The target is the molybdopterin synthase sulfur carrier subunit from Actinomycetes.

Target sequence: MSDAPAEPAGMQVTVRYFAAACAAAGAESETVVVPAGTTVAGLVDRLAVRGTRLATVLSRCSYLRGGIAVRDGATALRPGDTVDVLPPFAGG

Starting nanobody, numbered sequentially along the chain: QVQLVESGGGMVQPGGSLRLSCAASGFTFSSALMSWVRRAPGKGPEWVSVIDSDGGETSYADSVEGRFTISRDNAKNTLYLQMNSLKPEDTALYYCARWQIGDSGSKTYWGQGTQVTVSS

Folding the sequences together gives this model.
């Protein structure tokens, strides 16, 4: 009993990458497991540290959590959340 | 007010070493991913290295991997870049960078930069 799991439980969130973010990430989407209490900023930092190409793009993106614009990176994630990664769009 | 102050640049011969520092204030440094970005003459910015908030994960541009080491001291609110085996192509203005997610998406904050010049 006391020698049970080696890793703490995490929560799954889905990250969807659009346009240049998709190219930099090499995927249209992925599931990421993060500790409970992780914020949108914390998730983005975990993605950015993977490589400098992805970090460059993420530094200019906006983000949606559950379809709602993230206006404060301190916003907490919930299990099953979807985070959309939206690079700036030139048509604006 | 986010403030980032780079130092430690200078003139060095190829093969030499330099250690850059960045003093940070105005935000919770220990909770922030940090980066070094450089701008060589005639080129746009290049993200050189990234370090997560506790220093457990790092990444490097291919051009500097194996030669540069990013580190941080969260007790001193200081970011470092150890640059070894310097080459003329490393000549650039080096910036400490931090971004933050706010009302209009991500915004990047930079210091004034510290000049590194590698020439014989």
């Amino acid at each position: 009993m006391s020698d049970a799991p080696a890793e703490p439980a995490g929560m799954q969130v889905t990250v969807r990458y659009f346009a240049a973010a998709c190219a930099a990430a090499g995927a249209e989407s992925e599931t990421v497991v993060v500790p409970a209490g992780t914020t949108v900023a914390g998730l983005v930092d975990r993605l950015a540290v993977r490589g400098t190409r992805l970090a460059t793009v993420l530094s200019r993106c906006s983000y949606l959590r559950g379809g709602i614009a993230v206006r404060d990176g301190a916003t907490a994630l919930r299990p099953g959340d979807t985070v959309d990664v939206l690079p700036p769009f030139a048509g604006g | 007010q986010v403030q980032l102050v780079e130092s430690g640049g200078g003139m060095v011969q190829p093969g030499g070493s330099l250690r850059l520092s960045c003093a940070a204030s105005g935000f919770t440094f220990s909770s922030a991913l940090m980066s070094w970005v450089r701008r060589a003459p005639g080129k746009g910015p290049e993200w050189v290295s990234v370090i997560d908030s506790d220093g457990g994960e790092t990444s490097y541009a291919d051009s500097v991997e194996g030669r540069f080491t990013i580190s941080r001291d969260n007790a001193k609110n200081t970011l470092y870049l150890q640059m070894n085996s310097l080459k003329p192509e490393d000549t650039a203005l080096y910036y400490c960078a931090r971004w933050q997610i706010g009302d209009s998406g991500s915004k990047t904050y930079w210091g004034q930069g510290t000049q590194v010049t590698v020439s014989s």

All structures and outcomes below reflect a computed view of the interface, and none comes from a laboratory measurement.

## Variant 1

Is the D103E, S106T, T108V variant likely to gain or lose affinity for the target?

Result: Likely to lose affinity, so the starting design remains the baseline. The nanobody adopts a different pose. In CDR3, Asp103 originally pairs with target Arg71, and Ser106 hydrogen-bonds to the backbone of target Leu58 and Cys61. Now Glu103, Thr106 and Val108 meet target Arg50, Val33 and Ala6, respectively.

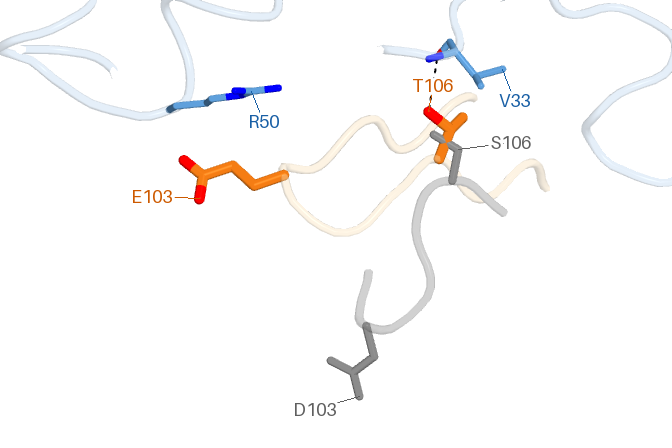
S106T and D103E with target Val33 and Arg50, the old binder overlaid on the new pose (old side chains gray, new ones orange, target residues blue). Throughout, dashed lines are the polar contacts of just the one model drawn; the text follows the consensus of the predictions, so the two can differ.

## Variant 2

How is binding affected by L33A and D52S?

Result: Positively, by prediction, and both mutations enter the baseline. In CDR1, Ala33 gives up leucine's contacts with target Ala48 and Val49 but adds a backbone hydrogen bond to target Asp45. In CDR2, Ser52 still rests against target Val49. Binder Arg98 gains a salt bridge to Asp45 and binder Trp99 reaches target Val44, although binder Ser59 loses hydrogen bonds to target Arg50 and Gly51. Smaller, uncharged side chains may let this target helix settle closer.

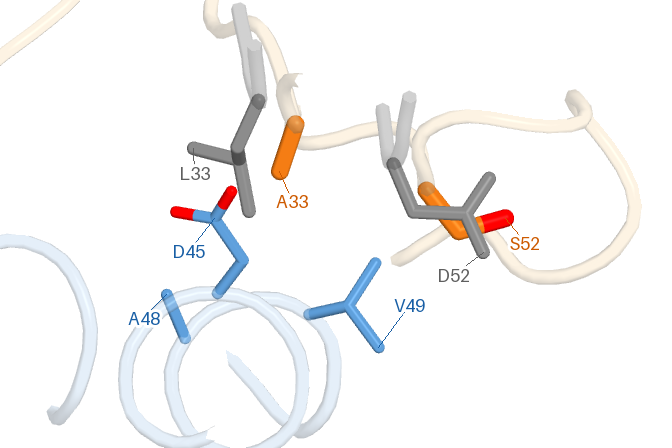
L33A and D52S with target Asp45, Ala48 and Val49.

## Variant 3

Can the R98Y, T108R variant out-bind the baseline?

Result: No, it is predicted to fall far short, and it has no reliable pose. In the baseline's CDR3, Arg98 pairs with target Asp45 and Thr108 hydrogen-bonds to the backbone of target Ser59. Tyrosine lacks the positive charge and arginine is much longer than threonine, so either mutation could be responsible.

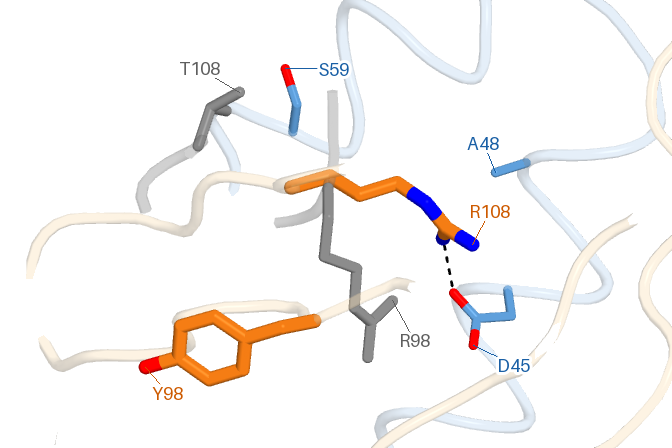
T108R and R98Y with target Asp45, Ala48 and Ser59.

## Variant 4

What is the verdict on S52W with T58M: tighter, looser or the same binding?

Result: Much looser, as modelled. In the baseline's CDR2, Ser52 lies against target Val49, which Thr58 only grazes. The variant cannot be placed with confidence, perhaps because tryptophan needs more room than the helix leaves.

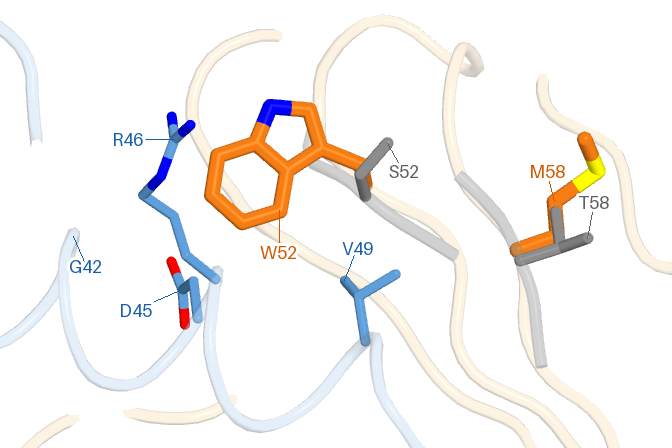
S52W and T58M with target Gly42, Asp45, Arg46 and Val49.

## Variant 5

Is binding preserved in the W99N, G102Q, S106L variant?

Result: No, predicted binding is greatly reduced. Binder Trp99 covers target Val44, Ala48, Ala55 and Ser59, whereas Asn99 merely brushes target Asp45. Binder Leu106 gains nonpolar contacts but loses serine's side-chain hydrogen bonds, and Gln102 hardly reaches target Arg71. Binder Arg98 also loses its salt bridge. Lost hydrophobic cover and lost polar bonds may both contribute.

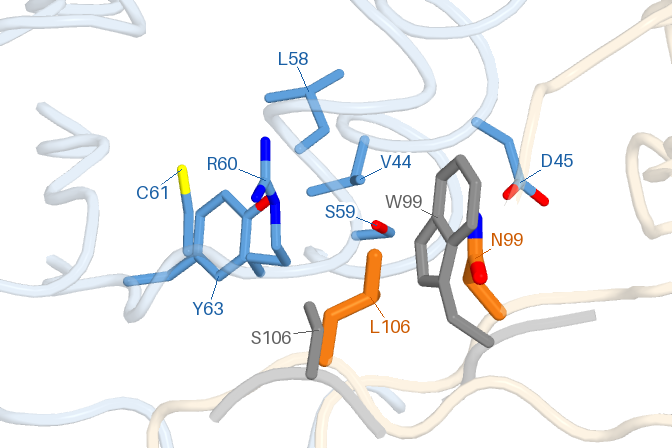
S106L and W99N with target Val44, Asp45, Leu58, Ser59, Arg60, Cys61 and Tyr63.

## Variant 6

Is the A33L, E57I, S106T variant likely to gain or lose affinity?

Result: Likely to lose a great deal. Binder Leu33 regains target Ala48 and Val49, but the contacts of binder Arg98 with target Asp45 and binder Trp99 with target Val44 disappear, suggesting that leucine holds the helix away. Binder Ile57 touches Val49 as glutamate does. Binder Thr106 keeps its bonds to target Cys61 but loses target Leu58 and Arg60.

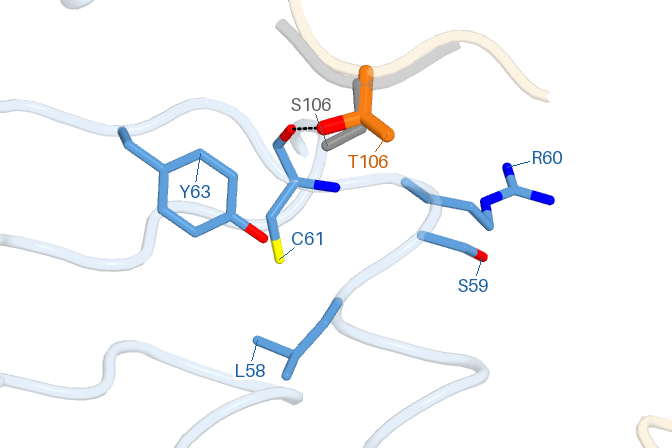
S106T with target Leu58, Ser59, Arg60, Cys61 and Tyr63.

## Variant 7

How is binding affected by I51F and I101F?

Result: Very negatively, in the prediction, with no dependable pose. Binder Ile51 is peripheral, but Ile101 fits against target Val44, Tyr63 and Gly73 and shares a backbone hydrogen bond with that glycine. A rigid aromatic ring may not fit there, or Phe51 may disturb CDR2.

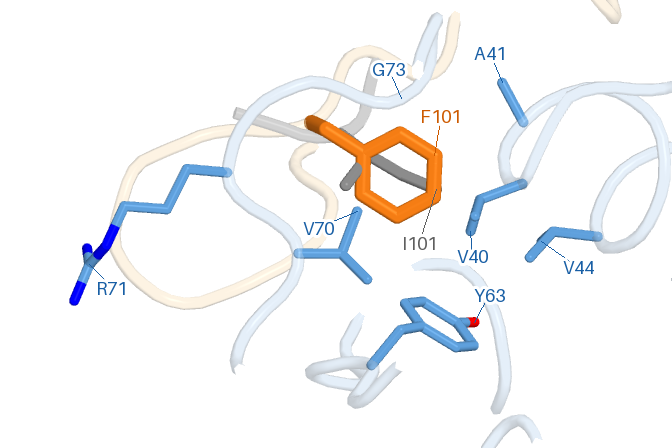
I101F with target Val40, Ala41, Val44, Tyr63, Val70, Arg71 and Gly73.

## Variant 8

Can the A32Y, I51L, S106K variant out-bind the baseline?

Result: No, it is expected to fall far short, and its placement is uncertain. Binder Ala32 and Ile51 make only glancing contacts, while Ser106 bonds to the backbone of target Leu58 and Cys61. A long, charged lysine probably cannot reproduce that close fit.

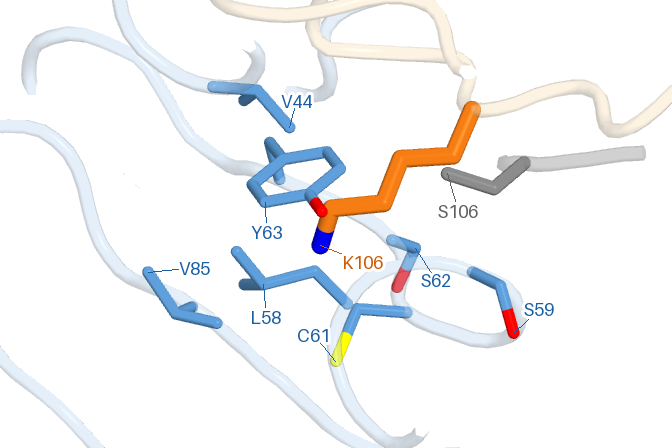
S106K, overlaid on the baseline pose, with target Val44, Leu58, Ser59, Cys61, Ser62, Tyr63 and Val85.

## Variant 9

Do T58V and G102W make binding tighter, looser or the same?

Result: Far looser, by computation. Binder Thr58 skims target Val49, and binder Gly102 skims target Val70 and Arg71. These light contacts do not explain why no convincing pose emerges, though CDR3 may need glycine's small size or flexibility.

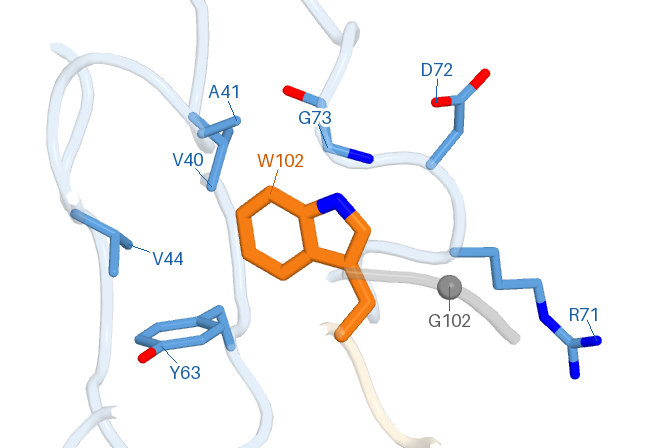
G102W, overlaid on the baseline pose, with target Val40, Ala41, Val44, Tyr63, Arg71, Asp72 and Gly73.

## Variant 10

Is binding preserved with R98P and T108Y?

Result: No, modelled binding drops sharply and the pose is unresolved. Proline cannot replace binder Arg98's salt bridge to target Asp45 and may distort the base of CDR3. Tyrosine adds bulk where binder Thr108 bonds to the backbone of target Ser59.

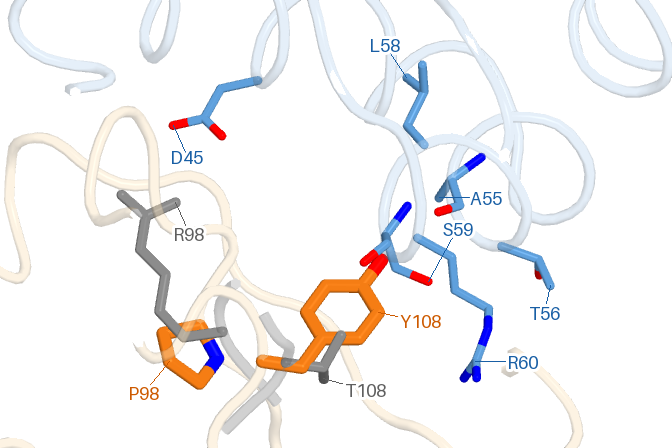
T108Y and R98P, overlaid on the baseline pose, with target Asp45, Ala55, Thr56, Leu58, Ser59 and Arg60.

## Variant 11

Is the S59Q, S106W variant likely to gain or lose affinity?

Result: Likely to lose heavily, with no trustworthy pose. Both binder serines hydrogen-bond to the target backbone, Ser59 at Val49 and Ser106 at Leu58 and Cys61. Such bonds require a close approach, which larger side chains plausibly obstruct.

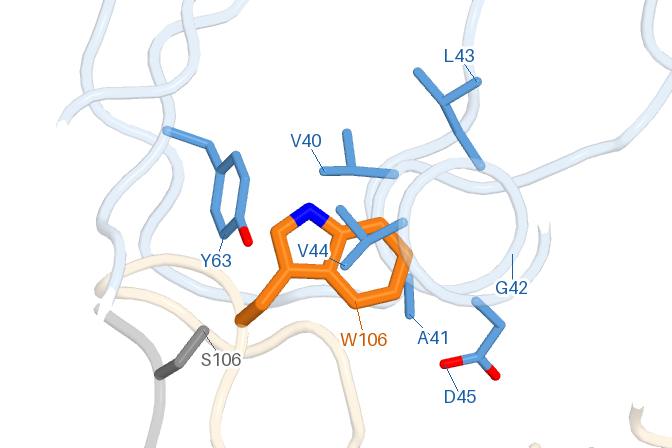
S106W, overlaid on the baseline pose, with target Val40, Ala41, Gly42, Leu43, Val44, Asp45 and Tyr63.

## Variant 12

How is binding affected by G102Y and S106M?

Result: Negatively, as predicted. Binder Tyr102 stays at the fringe. Binder Met106 lies against target Leu58, Ser59 and Tyr63 and keeps the backbone pairing with target Cys61, but serine's side-chain bonds are gone. Target Asp45 trades its salt bridge with binder Arg98 for a hydrogen bond with Trp99. The new contacts apparently fail to repay these losses.

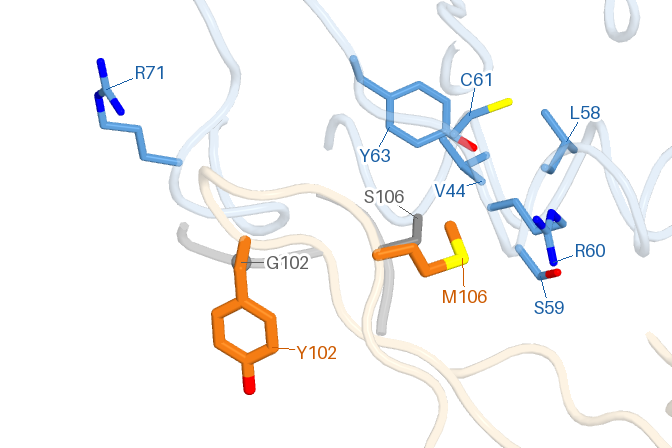
S106M and G102Y with target Val44, Leu58, Ser59, Arg60, Cys61, Tyr63 and Arg71.

## Variant 13

Can the E57F, R98S, S106K variant out-bind the baseline?

Result: No, its computed binding is far weaker, and no pose is convincing. The binder loses both the charge that pairs with target Asp45 and the hydroxyl that bonds to target Leu58 and Cys61. Position 57, previously against target Val49, gains a ring. The effects cannot be separated.

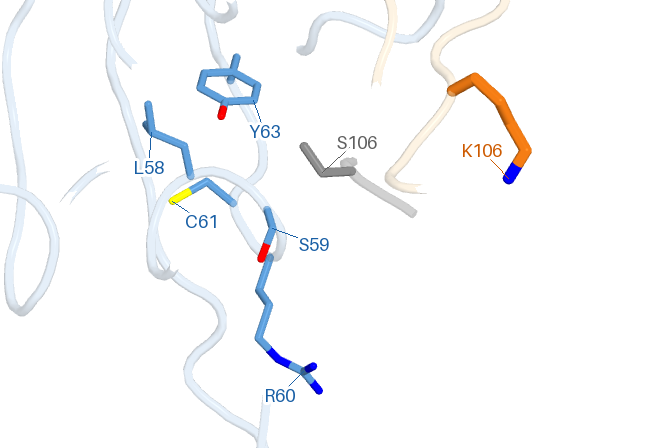
S106K, overlaid on the baseline pose, with target Leu58, Ser59, Arg60, Cys61 and Tyr63.

## Variant 14

What is the verdict on A32S, W99M and D103E: tighter, looser or the same?

Result: Tighter, by prediction, and all three join the baseline. Binder Met99 keeps target Val44 and Ser59 and exchanges Ala48 and Ala55 for Leu58. Binder Ser32 and Glu103 contact the target much as their predecessors do.

Elsewhere, framework Trp47 picks up target Ala55, binder Ile101 reaches target Val40, and binder Ser106 hydrogen-bonds to target Tyr63, although Arg98 loses its salt bridge. Flexible methionine may let its neighbours seat better while keeping the hydrophobic cover that asparagine lacks.

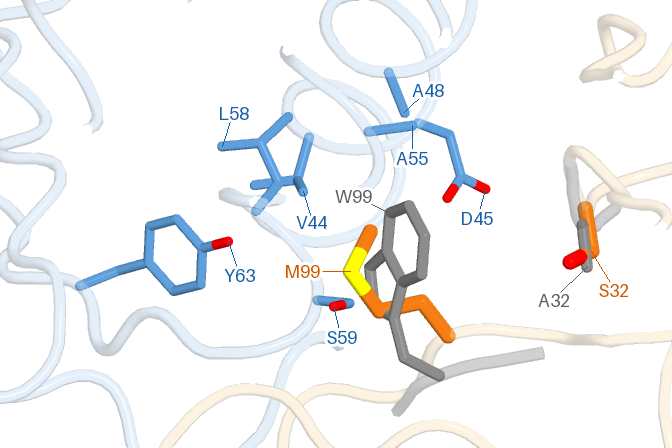
W99M and A32S with target Val44, Asp45, Ala48, Ala55, Leu58, Ser59 and Tyr63.

## Variant 15

Is binding preserved in the A33Y, I101N variant?

Result: No, it is predicted to be much reduced, with no clear pose. Tyrosine may crowd the spot where binder Ala33 meets target Asp45. Polar asparagine seems a poor substitute for binder Ile101 against target Val40, Val44 and Tyr63.

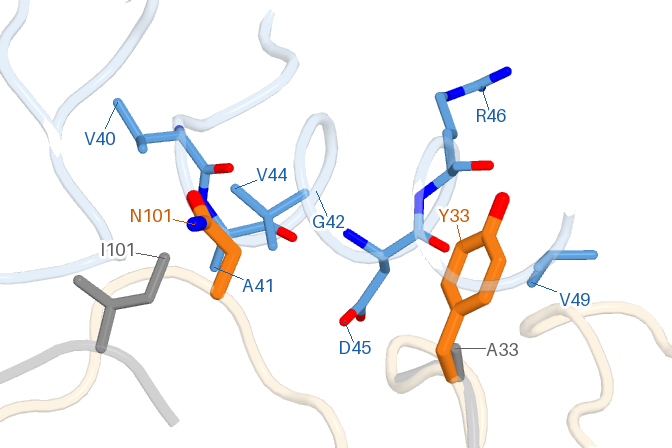
I101N and A33Y, overlaid on the baseline pose, with target Val40, Ala41, Gly42, Val44, Asp45, Arg46 and Val49.

## Variant 16

Is the E57N, T108H variant likely to gain or lose affinity?

Result: Likely to lose substantially, and it cannot be placed reliably. In this baseline, binder Glu57 only grazes target Val49 and binder Thr108 only grazes target Ser59, so the contacts do not explain the loss.

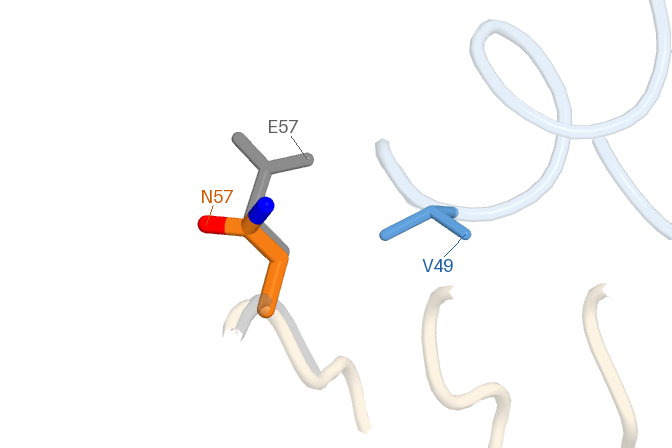
E57N, overlaid on the baseline pose, with target Val49.

## Variant 17

How is binding affected by S59K and T108F?

Result: Very negatively, as modelled, leaving the pose uncertain. Binder Ser59 hydrogen-bonds to the backbone of target Val49, a short link that lysine is unlikely to match. Phenylalanine enlarges binder position 108, which scarcely touches the target, and its share of the loss is unclear.

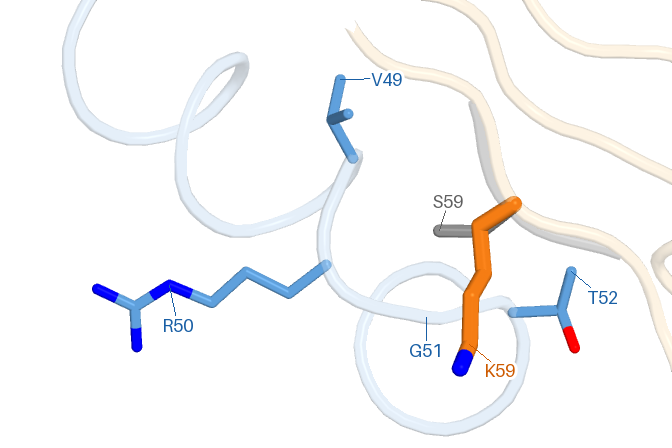
S59K, overlaid on the baseline pose, with target Val49, Arg50, Gly51 and Thr52.

## Variant 18

Can the S32K, T58A variant out-bind the baseline?

Result: Yes, it is predicted to, and both mutations carry forward. Binder Ser32 hardly reaches target Asp45, but the longer, positive Lys32 forms a salt bridge with it. Binder Ala58 stays marginal to target Val49, and binder Ser106 gains contact with target Arg60. Giving Asp45 a charged partner again is a plausible explanation, though S32K is not tested alone.

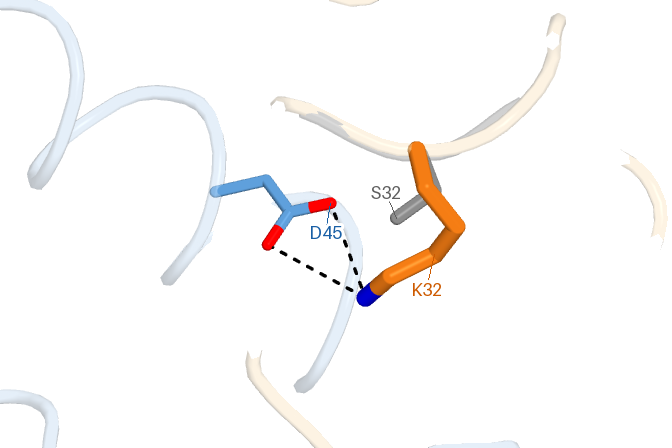
S32K with target Asp45.

## Variant 19

Do S52V and I101V make binding tighter, looser or the same?

Result: Much looser, by prediction, so the baseline stands. Binder Val52 still meets target Val49. Binder Val101 keeps target Val44, Tyr63 and Gly73 but touches Ala41 instead of Val40, and binder Ser59 loses contact with target Gly51. Valine may underfill isoleucine's site, but these modest shifts do not fully explain so large a loss.

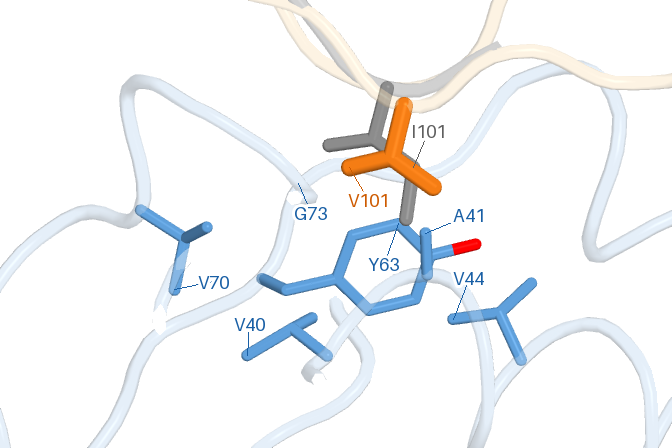
I101V with target Val40, Ala41, Val44, Tyr63, Val70 and Gly73.

## What the target wants

The best design is variant 18, which carries A32K, L33A, D52S, T58A, W99M and D103E relative to the start. Its predicted binding is far better than the starting nanobody's, and its interface is modelled with confidence.

Final sequence: QVQLVESGGGMVQPGGSLRLSCAASGFTFSSKAMSWVRRAPGKGPEWVSVISSDGGEASYADSVEGRFTISRDNAKNTLYLQMNSLKPEDTALYYCARMQIGESGSKTYWGQGTQVTVSS

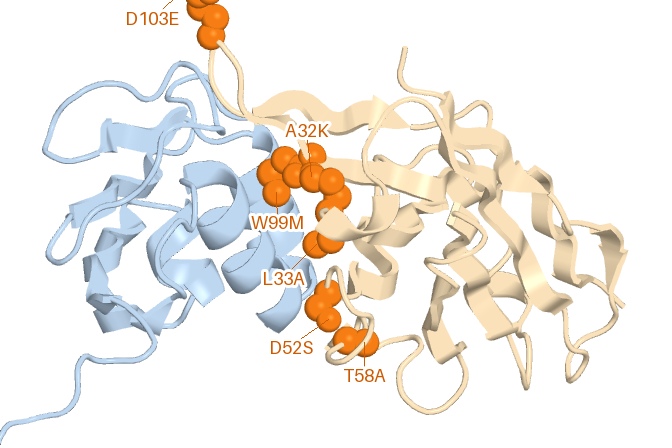
The whole final complex, with the target pale blue, the binder pale orange and side chains that differ from the start as orange spheres.

Every variant combines mutations, so preferences at single positions are inferences. In CDR3, the predictions favor flexible, nonpolar Met99 against target Val44, Leu58 and Ser59, and Ile101 against target Val40, Val44, Tyr63 and Gly73. They favor an acidic residue at binder position 103 for target Arg71, and the small hydroxyl of Ser106 for target Tyr63 and the backbone of Leu58 and Cys61.

Around target Asp45, they favor a positive partner, here binder Lys32, next to a small Ala33. In CDR2, Val50 and a small Ser52 rest against target Val49, while binder Ser59 bonds to its backbone. Framework Trp47 covers target Thr52, Ala55, Thr56 and Ser59.

The predictions disfavor bulk at binder positions 33, 52, 59, 102 and 106, a small polar residue at 99, and an aromatic, polar or shorter one at 101. Every variant that replaces binder Ile51, Glu57, Arg98 or Thr108 also fares worse, so these are best kept even though they contribute little direct contact in the final model.